# Editing an antibody Fv against a DUF2442 protein

The target is the DUF2442 domain-containing protein from Accumulibacter sp.: MDWEVLEARVLEHGRFHVKFADGLEGTVRFAPTAYRGVFAKLRDPEMFRQLYVNGYFVTWPGELDLAPDAMHHFIKESGEWLLQ

The starting Fv, with its heavy (HC) and light (LC) chains each numbered sequentially: VH: EVQLQESGPSLVKPSQTLSLTCSVTGDSFGPDDWSWIRKFPGNKLEYMGYITYPGDTEYHPSLKSRISITRDTSKNQHYLQLSSVTTEDTATYYCANDMGTYWGEGTLVTVSA VL: DIVLTQSPATLSVTPGDSVSLSCRASQSVDDNLHWYQQKSHESPRLLIKYATQSISGIPSRFSGSGSGTDFTLSINSVETEDFGMYFCQQMDDWPLTFGGGTKLEIK

Predicted complex (target, then binder):
């Protein structure tokens, strides 16, 4: 699928780069308001740096998955997915 | 080995803007988020807000109309501006990193006519 | 805002006593609760993160327990350097908030 994630790399706390199977690349960025509920622990830089690609999507320990199709959509539209 | 130090005036008049600088020194690997916290007389702590490494901010709702947190990454400094101060803003002001593993020494700011 | 209620407000003990400090949240904060110590004329010092996790450099006599709304900081065999203020802080939802503190003092 177009939105299969191949690689993800932390740039800084709250921001990572992603590359998709179709060659699309871009960034995902967490606004401060995103660190709530299941994502509250990602306010911790040590937790944030533990992101990895699980099969075809980005996740963190504790099954904190990001939807690859939404990620692909926003990066295709503007180069960045800002999570709020 | 990371060290934070607050600097700025210790006395500010009502209606003026309180301006503080936090200087970060030592070996700092990777970006971090920087926070301002204040401690009122009577030991009440308030998390005022923070700035992320990319530059996004989040402010306590009660301060949102008069607070600004900014940074200069080339100087390893971040700044607090609190406008229209009153005597109720008298507090010890601390800078810290987001998770609170590093804190500055704190600076007492008194707002008095 | 999430309110953290700490009890007791003051705890008077003799060195060597073991004590427990309570922090209760007005809604669940899961394990996103942290404990700080602040001695006179010092900055706050992180003691416990995520309710139960130890911090490098903090004496093992400090431990944390609880989740959800009810949390405890335990100090096994209080030492003279432990007297001061203790604060809990939640990082589950904005604004981030602190408890009102417990003063640990010599009896």
């Amino acid at each position: 699928m177009d939105w299969e994630v191949l690689e993800a790399r932390v740039l800084e706390h709250g921001r990572f780069h992603v590359k998709f199977a179709d060659g699309l690349e871009g960034t995902v960025r967490f606004a401060p308001t995103a660190y709530r509920g299941v994502f509250a622990k990602l306010r911790d830089p040590e937790m944030f740096r533990q992101l990895y690609v699980n099969g075809y999507f980005v996740t963190w320990p504790g099954e904190l998955d990001l939807a690859p199709d939404a990620m692909h959509h926003f990066i295709k539209e503007s180069g960045e997915w800002l999570l709020q | 080995e990371v060290q934070l130090q607050e600097s700025g005036p210790s006395l500010v008049k009502p209606s003026q803007t309180l301006s503080l600088t936090c200087s970060v020194t030592g070996d700092s690997f990777g970006p971090d988020d920087w926070s301002w916290i204040r401690k009122f007389p009577g030991n009440k702590l308030e998390y005022m807000g923070y700035i992320t490494y990319p530059g996004d901010t989040e402010y306590h709702p009660s301060l949102k109309s008069r607070i600004s947190i900014t940074r200069d990454t080339s100087k390893n400094q971040h700044y607090l501006q609190l406008s229209s101060v009153t005597t109720e803003d008298t507090a010890t002001y601390y800078c810290a990193n987001d998770m609170g593993t590093y804190w500055g020494e704190g600076t007492l700011v008194t707002v008095s006519a | 805002d999430i309110v953290l209620t700490q009890s007791p407000a003051t705890l008077s003990v003799t060195p060597g006593d073991s004590v427990s400090l309570s922090c209760r949240a007005s809604q669940s904060v899961d394990d996103n609760l942290h404990w700080y110590q602040q001695k006179s004329h010092e900055s706050p010092r992180l003691l416990i993160k995520y309710a139960t996790q130890s911090i490098s450099g903090i004496p093992s006599r400090f431990s944390g327990s609880g989740s959800g709304t009810d949390f405890t900081l335990s100090i096994n065999s209080v030492e003279t350097e432990d007297f001061g203020m203790y604060f809990c802080q939640q990082m589950d939802d904005w604004p981030l908030t602190f408890g009102g503190g417990t003063k640990l003092e010599i009896k």

All structures and outcomes here are computed predictions rather than measurements, and real binding may differ.

## CDR-H2 and the LC contacts

The first variant has aspartate in place of HC Tyr50 and phenylalanine in place of HC Asp56. Both original residues rest against target Pro32, and Asp56 forms a salt bridge with target Arg29. The pair yields a binder predicted to grip the target far less firmly than the starting design, which remains the reference, our best design so far. No reliable bound arrangement emerges. Losing either the aromatic surface or the charge pair could be responsible.

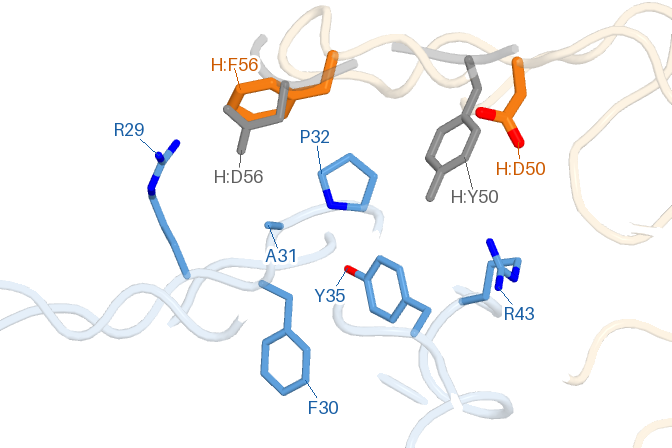
Aspartate at HC 50 and phenylalanine at HC 56 near target Arg29, Pro32 and Arg43, with old side chains gray, new ones orange and target residues blue. The close-ups each come from a single predicted structure, whose polar contacts are dashed; a bond that most other predictions lack is treated as absent in the text.

Next, isoleucine stands in place of both LC Tyr50 and LC Leu96. The tyrosine lies against target Lys41, Asp44 and Met47 and hydrogen bonds to Asp44, while the leucine touches target Arg43. In summary, the prediction is a large setback. The binder's placement becomes uncertain, so new contacts cannot be read. Isoleucine lacks tyrosine's ring and hydroxyl, a plausible cost, though the edits cannot be separated.

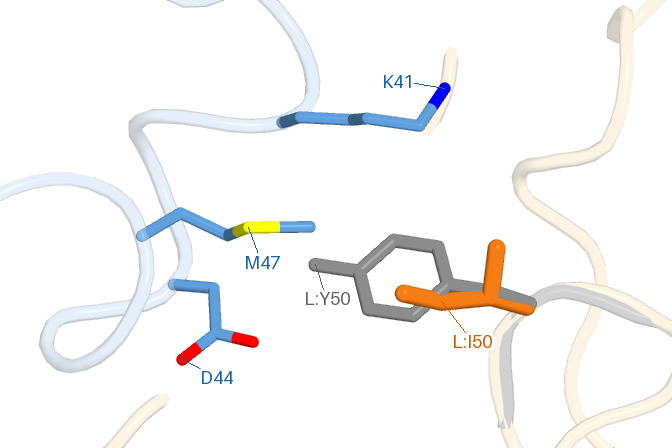
Isoleucine in place of LC Tyr50, overlaid on the reference pose beside target Lys41, Asp44 and Met47.

Now take histidine in place of LC Lys49, a framework residue that forms a salt bridge with target Glu46. This edit is expected to make for a much worse binder. Again there is no dependable pose. Histidine is shorter than lysine and mostly uncharged at neutral pH, so it is probably a poor partner for this acidic part of the target.

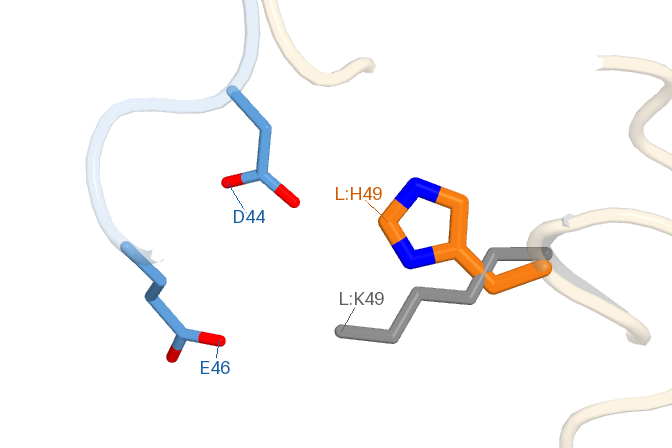
Histidine in place of LC Lys49, overlaid on the reference pose beside target Asp44 and Glu46.

In CDR-L3, consider isoleucine in place of LC Trp94, which only grazes target Arg36. Against the reference, this edit likely wins on predicted binding, by a wide margin. The isoleucine settles against target Thr33, and the other chain's contacts shift too. HC Tyr47 gains a hydrogen bond to target Arg43, HC Tyr50 meets the same arginine, and HC Pro54 reaches target Arg15, while HC Pro31 leaves target Glu12. A reasonable inference is that the bulky indole contributes little and keeps the Fv from seating well. This variant becomes the reference.

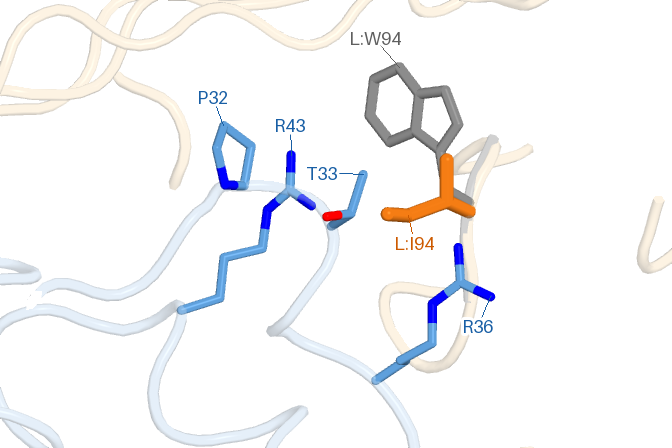
Isoleucine in place of LC Trp94, with target Pro32, Thr33, Arg36 and Arg43.

## Around target His13, Pro32 and Arg43

The next variant puts leucine in place of both HC Asp33, which hydrogen bonds to target His13, and HC Tyr53, which leans on target Glu12. The modelled interaction loses much strength against the reference. HC Leu33 merely brushes target His13, Arg43 and Pro45, and HC Leu53 finds no lasting contact. HC Tyr47 also loses its bond to target Arg43. A leucine side chain cannot hydrogen bond to histidine, which may account for part of the loss.

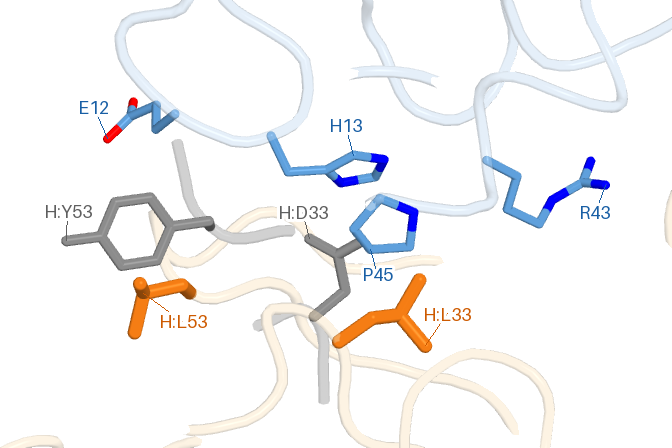
Leucines in place of HC Asp33 and HC Tyr53, with target Glu12, His13, Arg43 and Pro45.

Serine in place of HC Asp33, the partner of target His13, comes together with tyrosine in place of HC Met99, which touches target Asp44. Introduced into the reference, they produce a large loss in predicted binding. The complex is too uncertain to inspect. Serine may be too short to reach the histidine, or a rigid ring may not fit where flexible methionine does.

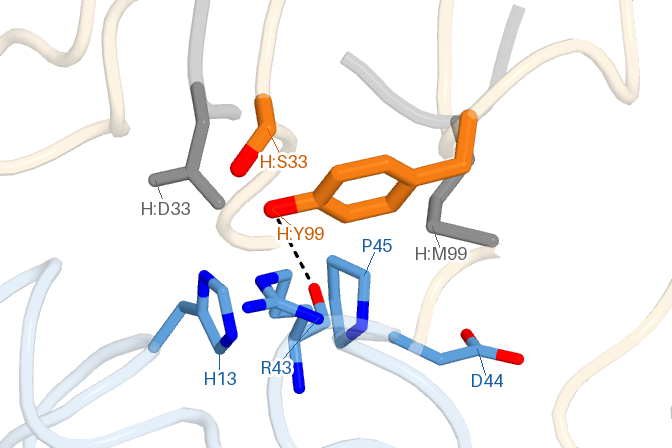
Serine at HC 33 and tyrosine at HC 99, with target His13, Arg43, Asp44 and Pro45.

Consider histidine in place of HC Tyr50, whose ring now contacts target Pro32 and Arg43. This yields a binder expected to grip the target about as firmly as the reference. The histidine only skims those residues, and the bond from HC Tyr47 to target Arg43 disappears. Meanwhile HC Met99 meets that arginine, and LC Asp92 makes a backbone-to-backbone hydrogen bond with target Gly37. These gains may offset the losses, and the tie suggests that the HC Tyr47 bond is dispensable. The reference keeps its tyrosine.

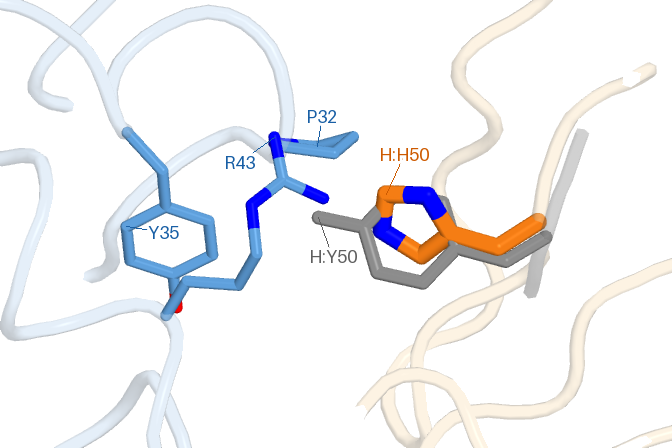
Histidine in place of HC Tyr50, with target Pro32, Tyr35 and Arg43.

Another variant has asparagine in place of HC Asp33 and valine in place of LC Ile94, residues that contact target His13 and Thr33 respectively. The computed result amounts to a large setback. Asparagine retains the hydrogen bond to target His13, but valine makes only glancing contact with target Pro32, Thr33 and Arg43. HC Tyr50 replaces HC Tyr47 as a hydrogen-bond partner of that arginine. The missing charge at HC 33, the shorter side chain at LC 94, or both could be the cause. Even conservative edits can matter greatly.

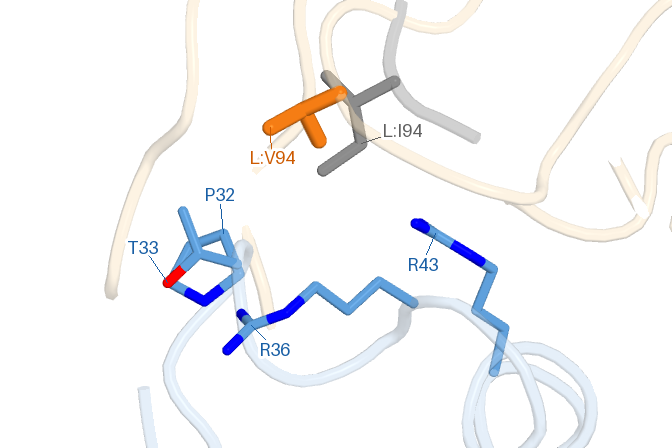
Valine in place of LC Ile94, with target Pro32, Thr33, Arg36 and Arg43.

Next comes tryptophan in place of LC Met91, which lies along target Arg43. In the prediction, this makes for a much worse binder. The tryptophan still touches the arginine and adds a backbone hydrogen bond to it, and HC Glu58 gains a salt bridge there. However, HC Tyr47 loses its bond, and HC Tyr50 and HC Thr52 come away from target Pro32. The large ring seems to gain local contact at the expense of the neighbouring chain's fit.

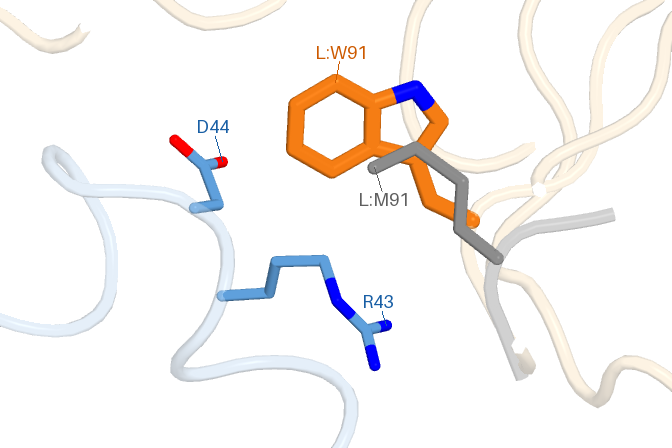
Tryptophan in place of LC Met91, with target Arg43 and Asp44.

Now aspartate in place of HC Glu58, which touches target Pro32, accompanies tryptophan in place of LC Ile94, which touches target Thr33. Against the reference, the pair likely loses heavily on predicted binding. The aspartate still reaches target Pro32, whereas the tryptophan only brushes target Arg36 and Arg43. The HC Tyr47 and HC Pro54 contacts that arrive with isoleucine are gone. Since the exchange at LC 94 has a large effect by itself, reversing it is the probable cause, and the aspartate's share is unknown.

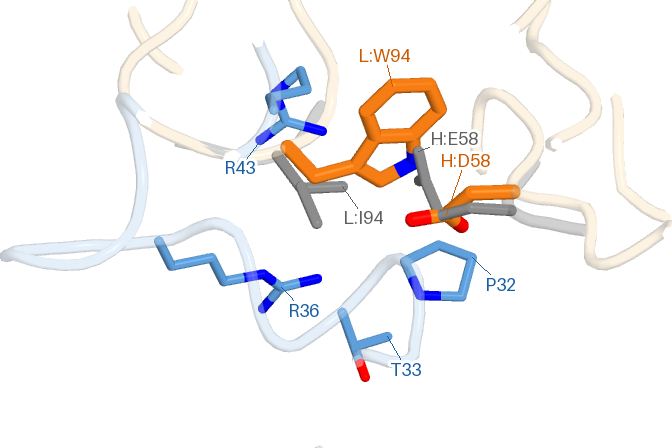
Aspartate at HC 58 and tryptophan at LC 94, with target Pro32, Thr33, Arg36 and Arg43.

Take proline in place of HC Tyr50, the neighbour of target Pro32 and Arg43. The modelled interaction loses strength against the reference. The new proline keeps contact with target Pro32 alone. Across the interface, LC Tyr50 loses its hydrogen bond to target Asp44, and LC Lys49 switches from target Glu46 to Asp44. Given that histidine is tolerated, HC 50 may prefer a flat aromatic ring, or proline may distort the local backbone.

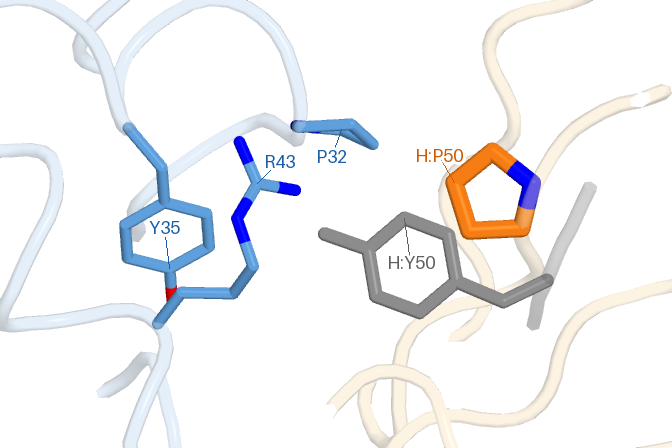
Proline in place of HC Tyr50, with target Pro32, Tyr35 and Arg43.

Further along CDR-H2, a variant has isoleucine in place of HC Tyr53 and glutamate in place of HC Asp56. The tyrosine contacts target Glu12, and the aspartate pairs with target Arg29 while touching Pro32. Introduced into the reference, these edits produce a gain in predicted binding. The isoleucine fits against both target Glu12 and His13, and the glutamate preserves the aspartate's contacts. HC Tyr50 gains a hydrogen bond to the backbone of target Pro32, while HC Pro54 leaves target Arg15. The branched side chain may fit better, or the longer acid may reach its partner more easily, but neither edit is tested alone. Both join LC Ile94 in the new reference.

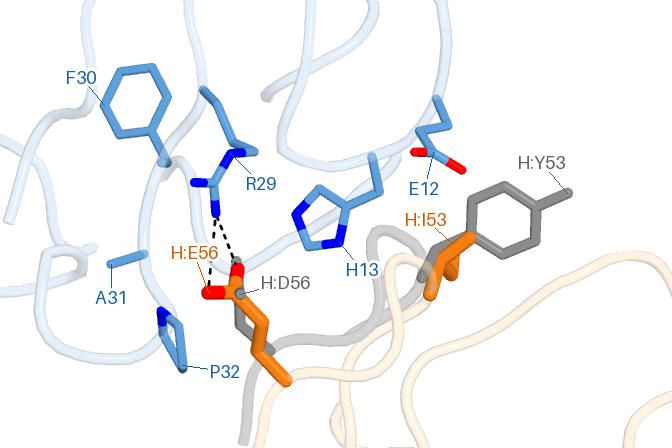
Isoleucine at HC 53 and glutamate at HC 56, with target Glu12, His13, Arg29 and Pro32.

## CDR-H1, CDR-L2 and the loops between them

The next variant places tyrosine at two sites, in place of HC Asp33, bonded to target His13, and HC Glu58, resting on target Pro32. This yields a binder predicted to grip far less firmly than the reference. No trustworthy pose results. Each edit exchanges an acid for a large ring, so crowding and lost charge are both candidate explanations.

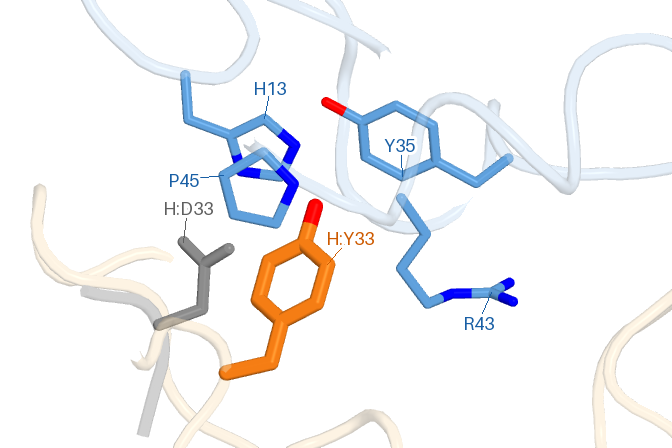
Tyrosine in place of HC Asp33, with target His13, Tyr35, Arg43 and Pro45.

Consider glutamate in place of HC Pro31, which has no persistent contact with the target in the reference. The prediction sums up as a roughly neutral change. The glutamate finds no partner either, and the other contacts stay as they are. This position probably lies outside the working interface, and the edit is not carried forward.

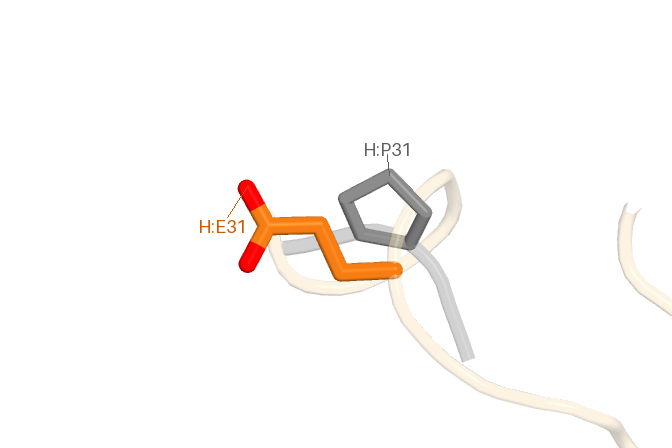
Glutamate in place of HC Pro31, with no target residue near enough to draw.

Now serine stands in place of LC Tyr50, which lies against target Lys41 and Met47 and hydrogen bonds to Asp44. This is expected to make for a worse binder. Serine scarcely reaches target Asp44, and LC Asn32 loses its hydrogen bond to target Lys41, although LC Lys49 gains a salt bridge with target Asp44. A hydroxyl alone appears insufficient: the ring supplies both the reach and the packing surface.

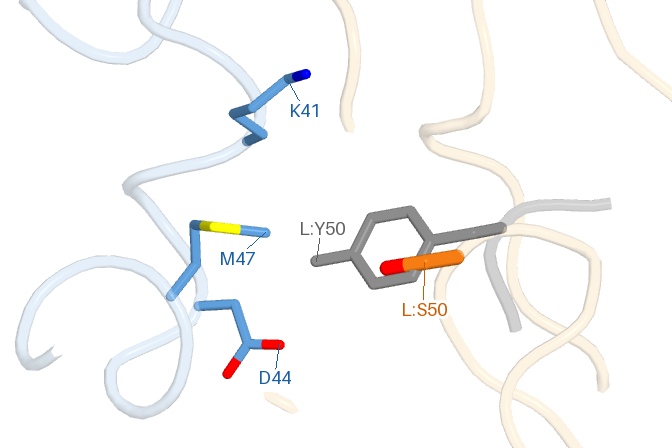
Serine in place of LC Tyr50, with target Lys41, Asp44 and Met47.

Another variant combines tyrosine in place of HC Asp33 with threonine in place of LC Gln53. The aspartate bonds to target His13, and the glutamine has no consistent target contact. Against the reference, the pair likely loses on computed binding, and by a lot. The binder has no well-defined placement. Suspicion falls on HC 33 because it is the contacting position, though this pair cannot settle the matter.

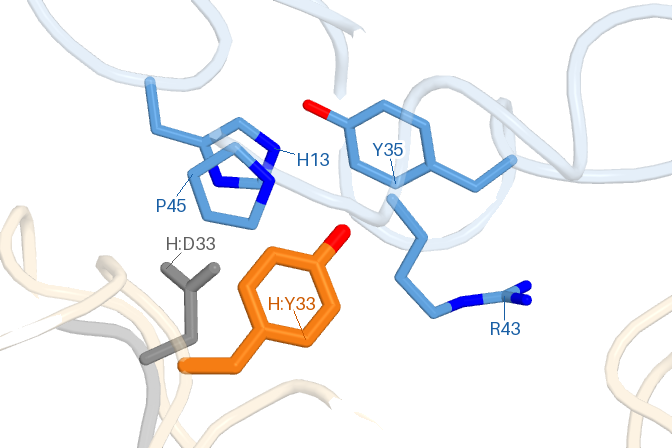
Tyrosine at HC 33, drawn with target His13, Tyr35, Arg43 and Pro45.

Next are tyrosine in place of HC Glu58 and phenylalanine in place of LC Met91, which contact target Pro32 and Arg43 respectively. The modelled interaction is weaker than that of the reference. The tyrosine only grazes target Pro32 and Thr33, and the phenylalanine meets target Ala40 instead of the arginine. Target Arg43 gains packing from HC Asp98 but loses that of HC Tyr50 and its bond to HC Tyr47. As with tryptophan, a ring at LC 91 may disturb the arginine's surroundings, though the HC edit could contribute.

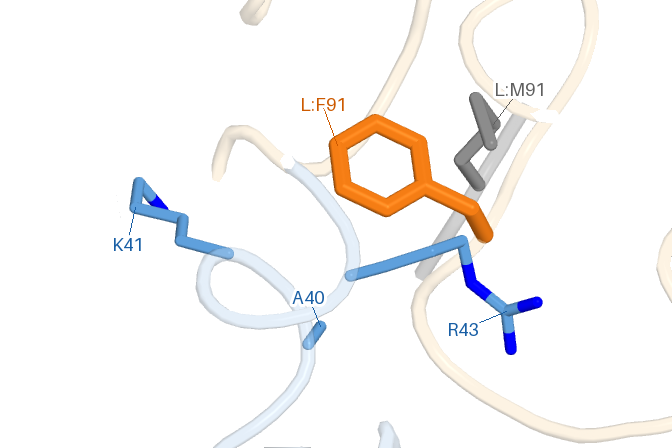
Phenylalanine in place of LC Met91, with target Ala40, Lys41 and Arg43.

Now take tyrosine in place of HC Asp33, the partner of target His13, as the only edit. Introduced into the reference, it produces a large loss in predicted binding. The pose is again unresolved. This edit is therefore enough to explain the losses in both pairs that contain it, and the likeliest reading is that the site suits a small acid.

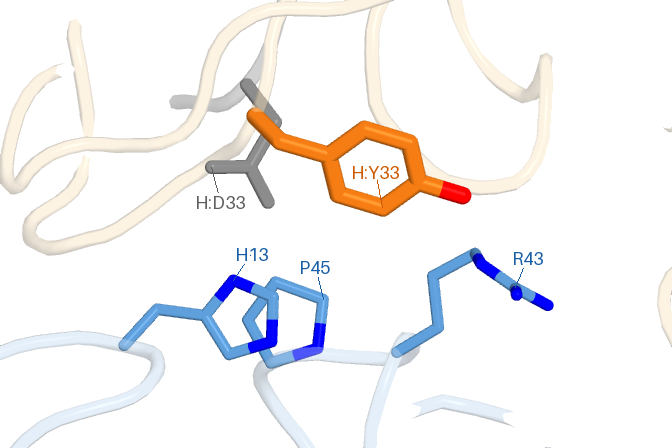
Tyrosine in place of HC Asp33, with target His13, Arg43 and Pro45.

## The whole interface

The best design overall carries isoleucine in place of LC Trp94, isoleucine in place of HC Tyr53 and glutamate in place of HC Asp56. It is predicted to bind far better than the starting design, with a confidently modelled interface.

Its sequence: VH: EVQLQESGPSLVKPSQTLSLTCSVTGDSFGPDDWSWIRKFPGNKLEYMGYITIPGETEYHPSLKSRISITRDTSKNQHYLQLSSVTTEDTATYYCANDMGTYWGEGTLVTVSA VL: DIVLTQSPATLSVTPGDSVSLSCRASQSVDDNLHWYQQKSHESPRLLIKYATQSISGIPSRFSGSGSGTDFTLSINSVETEDFGMYFCQQMDDIPLTFGGGTKLEIK

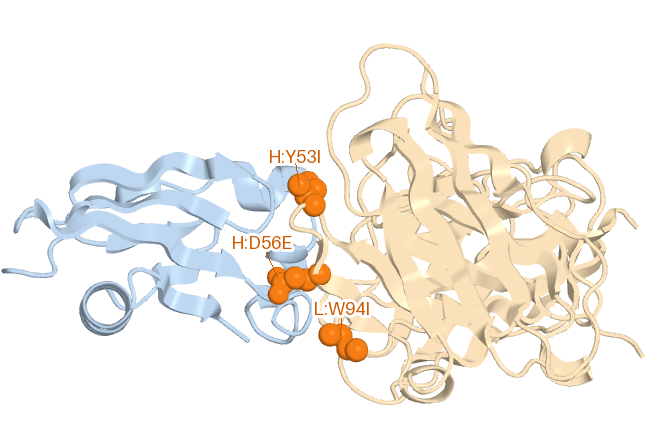
The whole complex, with the target pale blue, the binder pale orange and side chains that differ from the start as orange spheres.

The predictions favor a binder that surrounds target Arg43 without crowding it. HC Asp98 supplies a salt bridge and HC Tyr47 a hydrogen bond, while HC Tyr50, LC Met91 and LC Leu96 provide packing. Nearby, isoleucine at LC 94, against target Thr33, is the clearest single gain. At HC 50, beside target Pro32, tyrosine and histidine fare about equally.

Around this centre, the predictions favor aspartate at HC 33 for target His13, and isoleucine at HC 53 together with glutamate at HC 56 for target Glu12, His13 and Arg29. They also favor lysine at LC 49 for target Glu46, and tyrosine at LC 50 across target Lys41, Asp44 and Met47. LC Asp31 and LC Asn32 hold target Lys41, though no variant tests them.

The edits to avoid, on these predictions, are tryptophan at LC 91 or LC 94, tyrosine at HC 33, proline at HC 50, histidine at LC 49 and serine at LC 50. Other replacements at HC 33, phenylalanine at LC 91 and valine at LC 94 also call for caution, although each appears only alongside a second edit.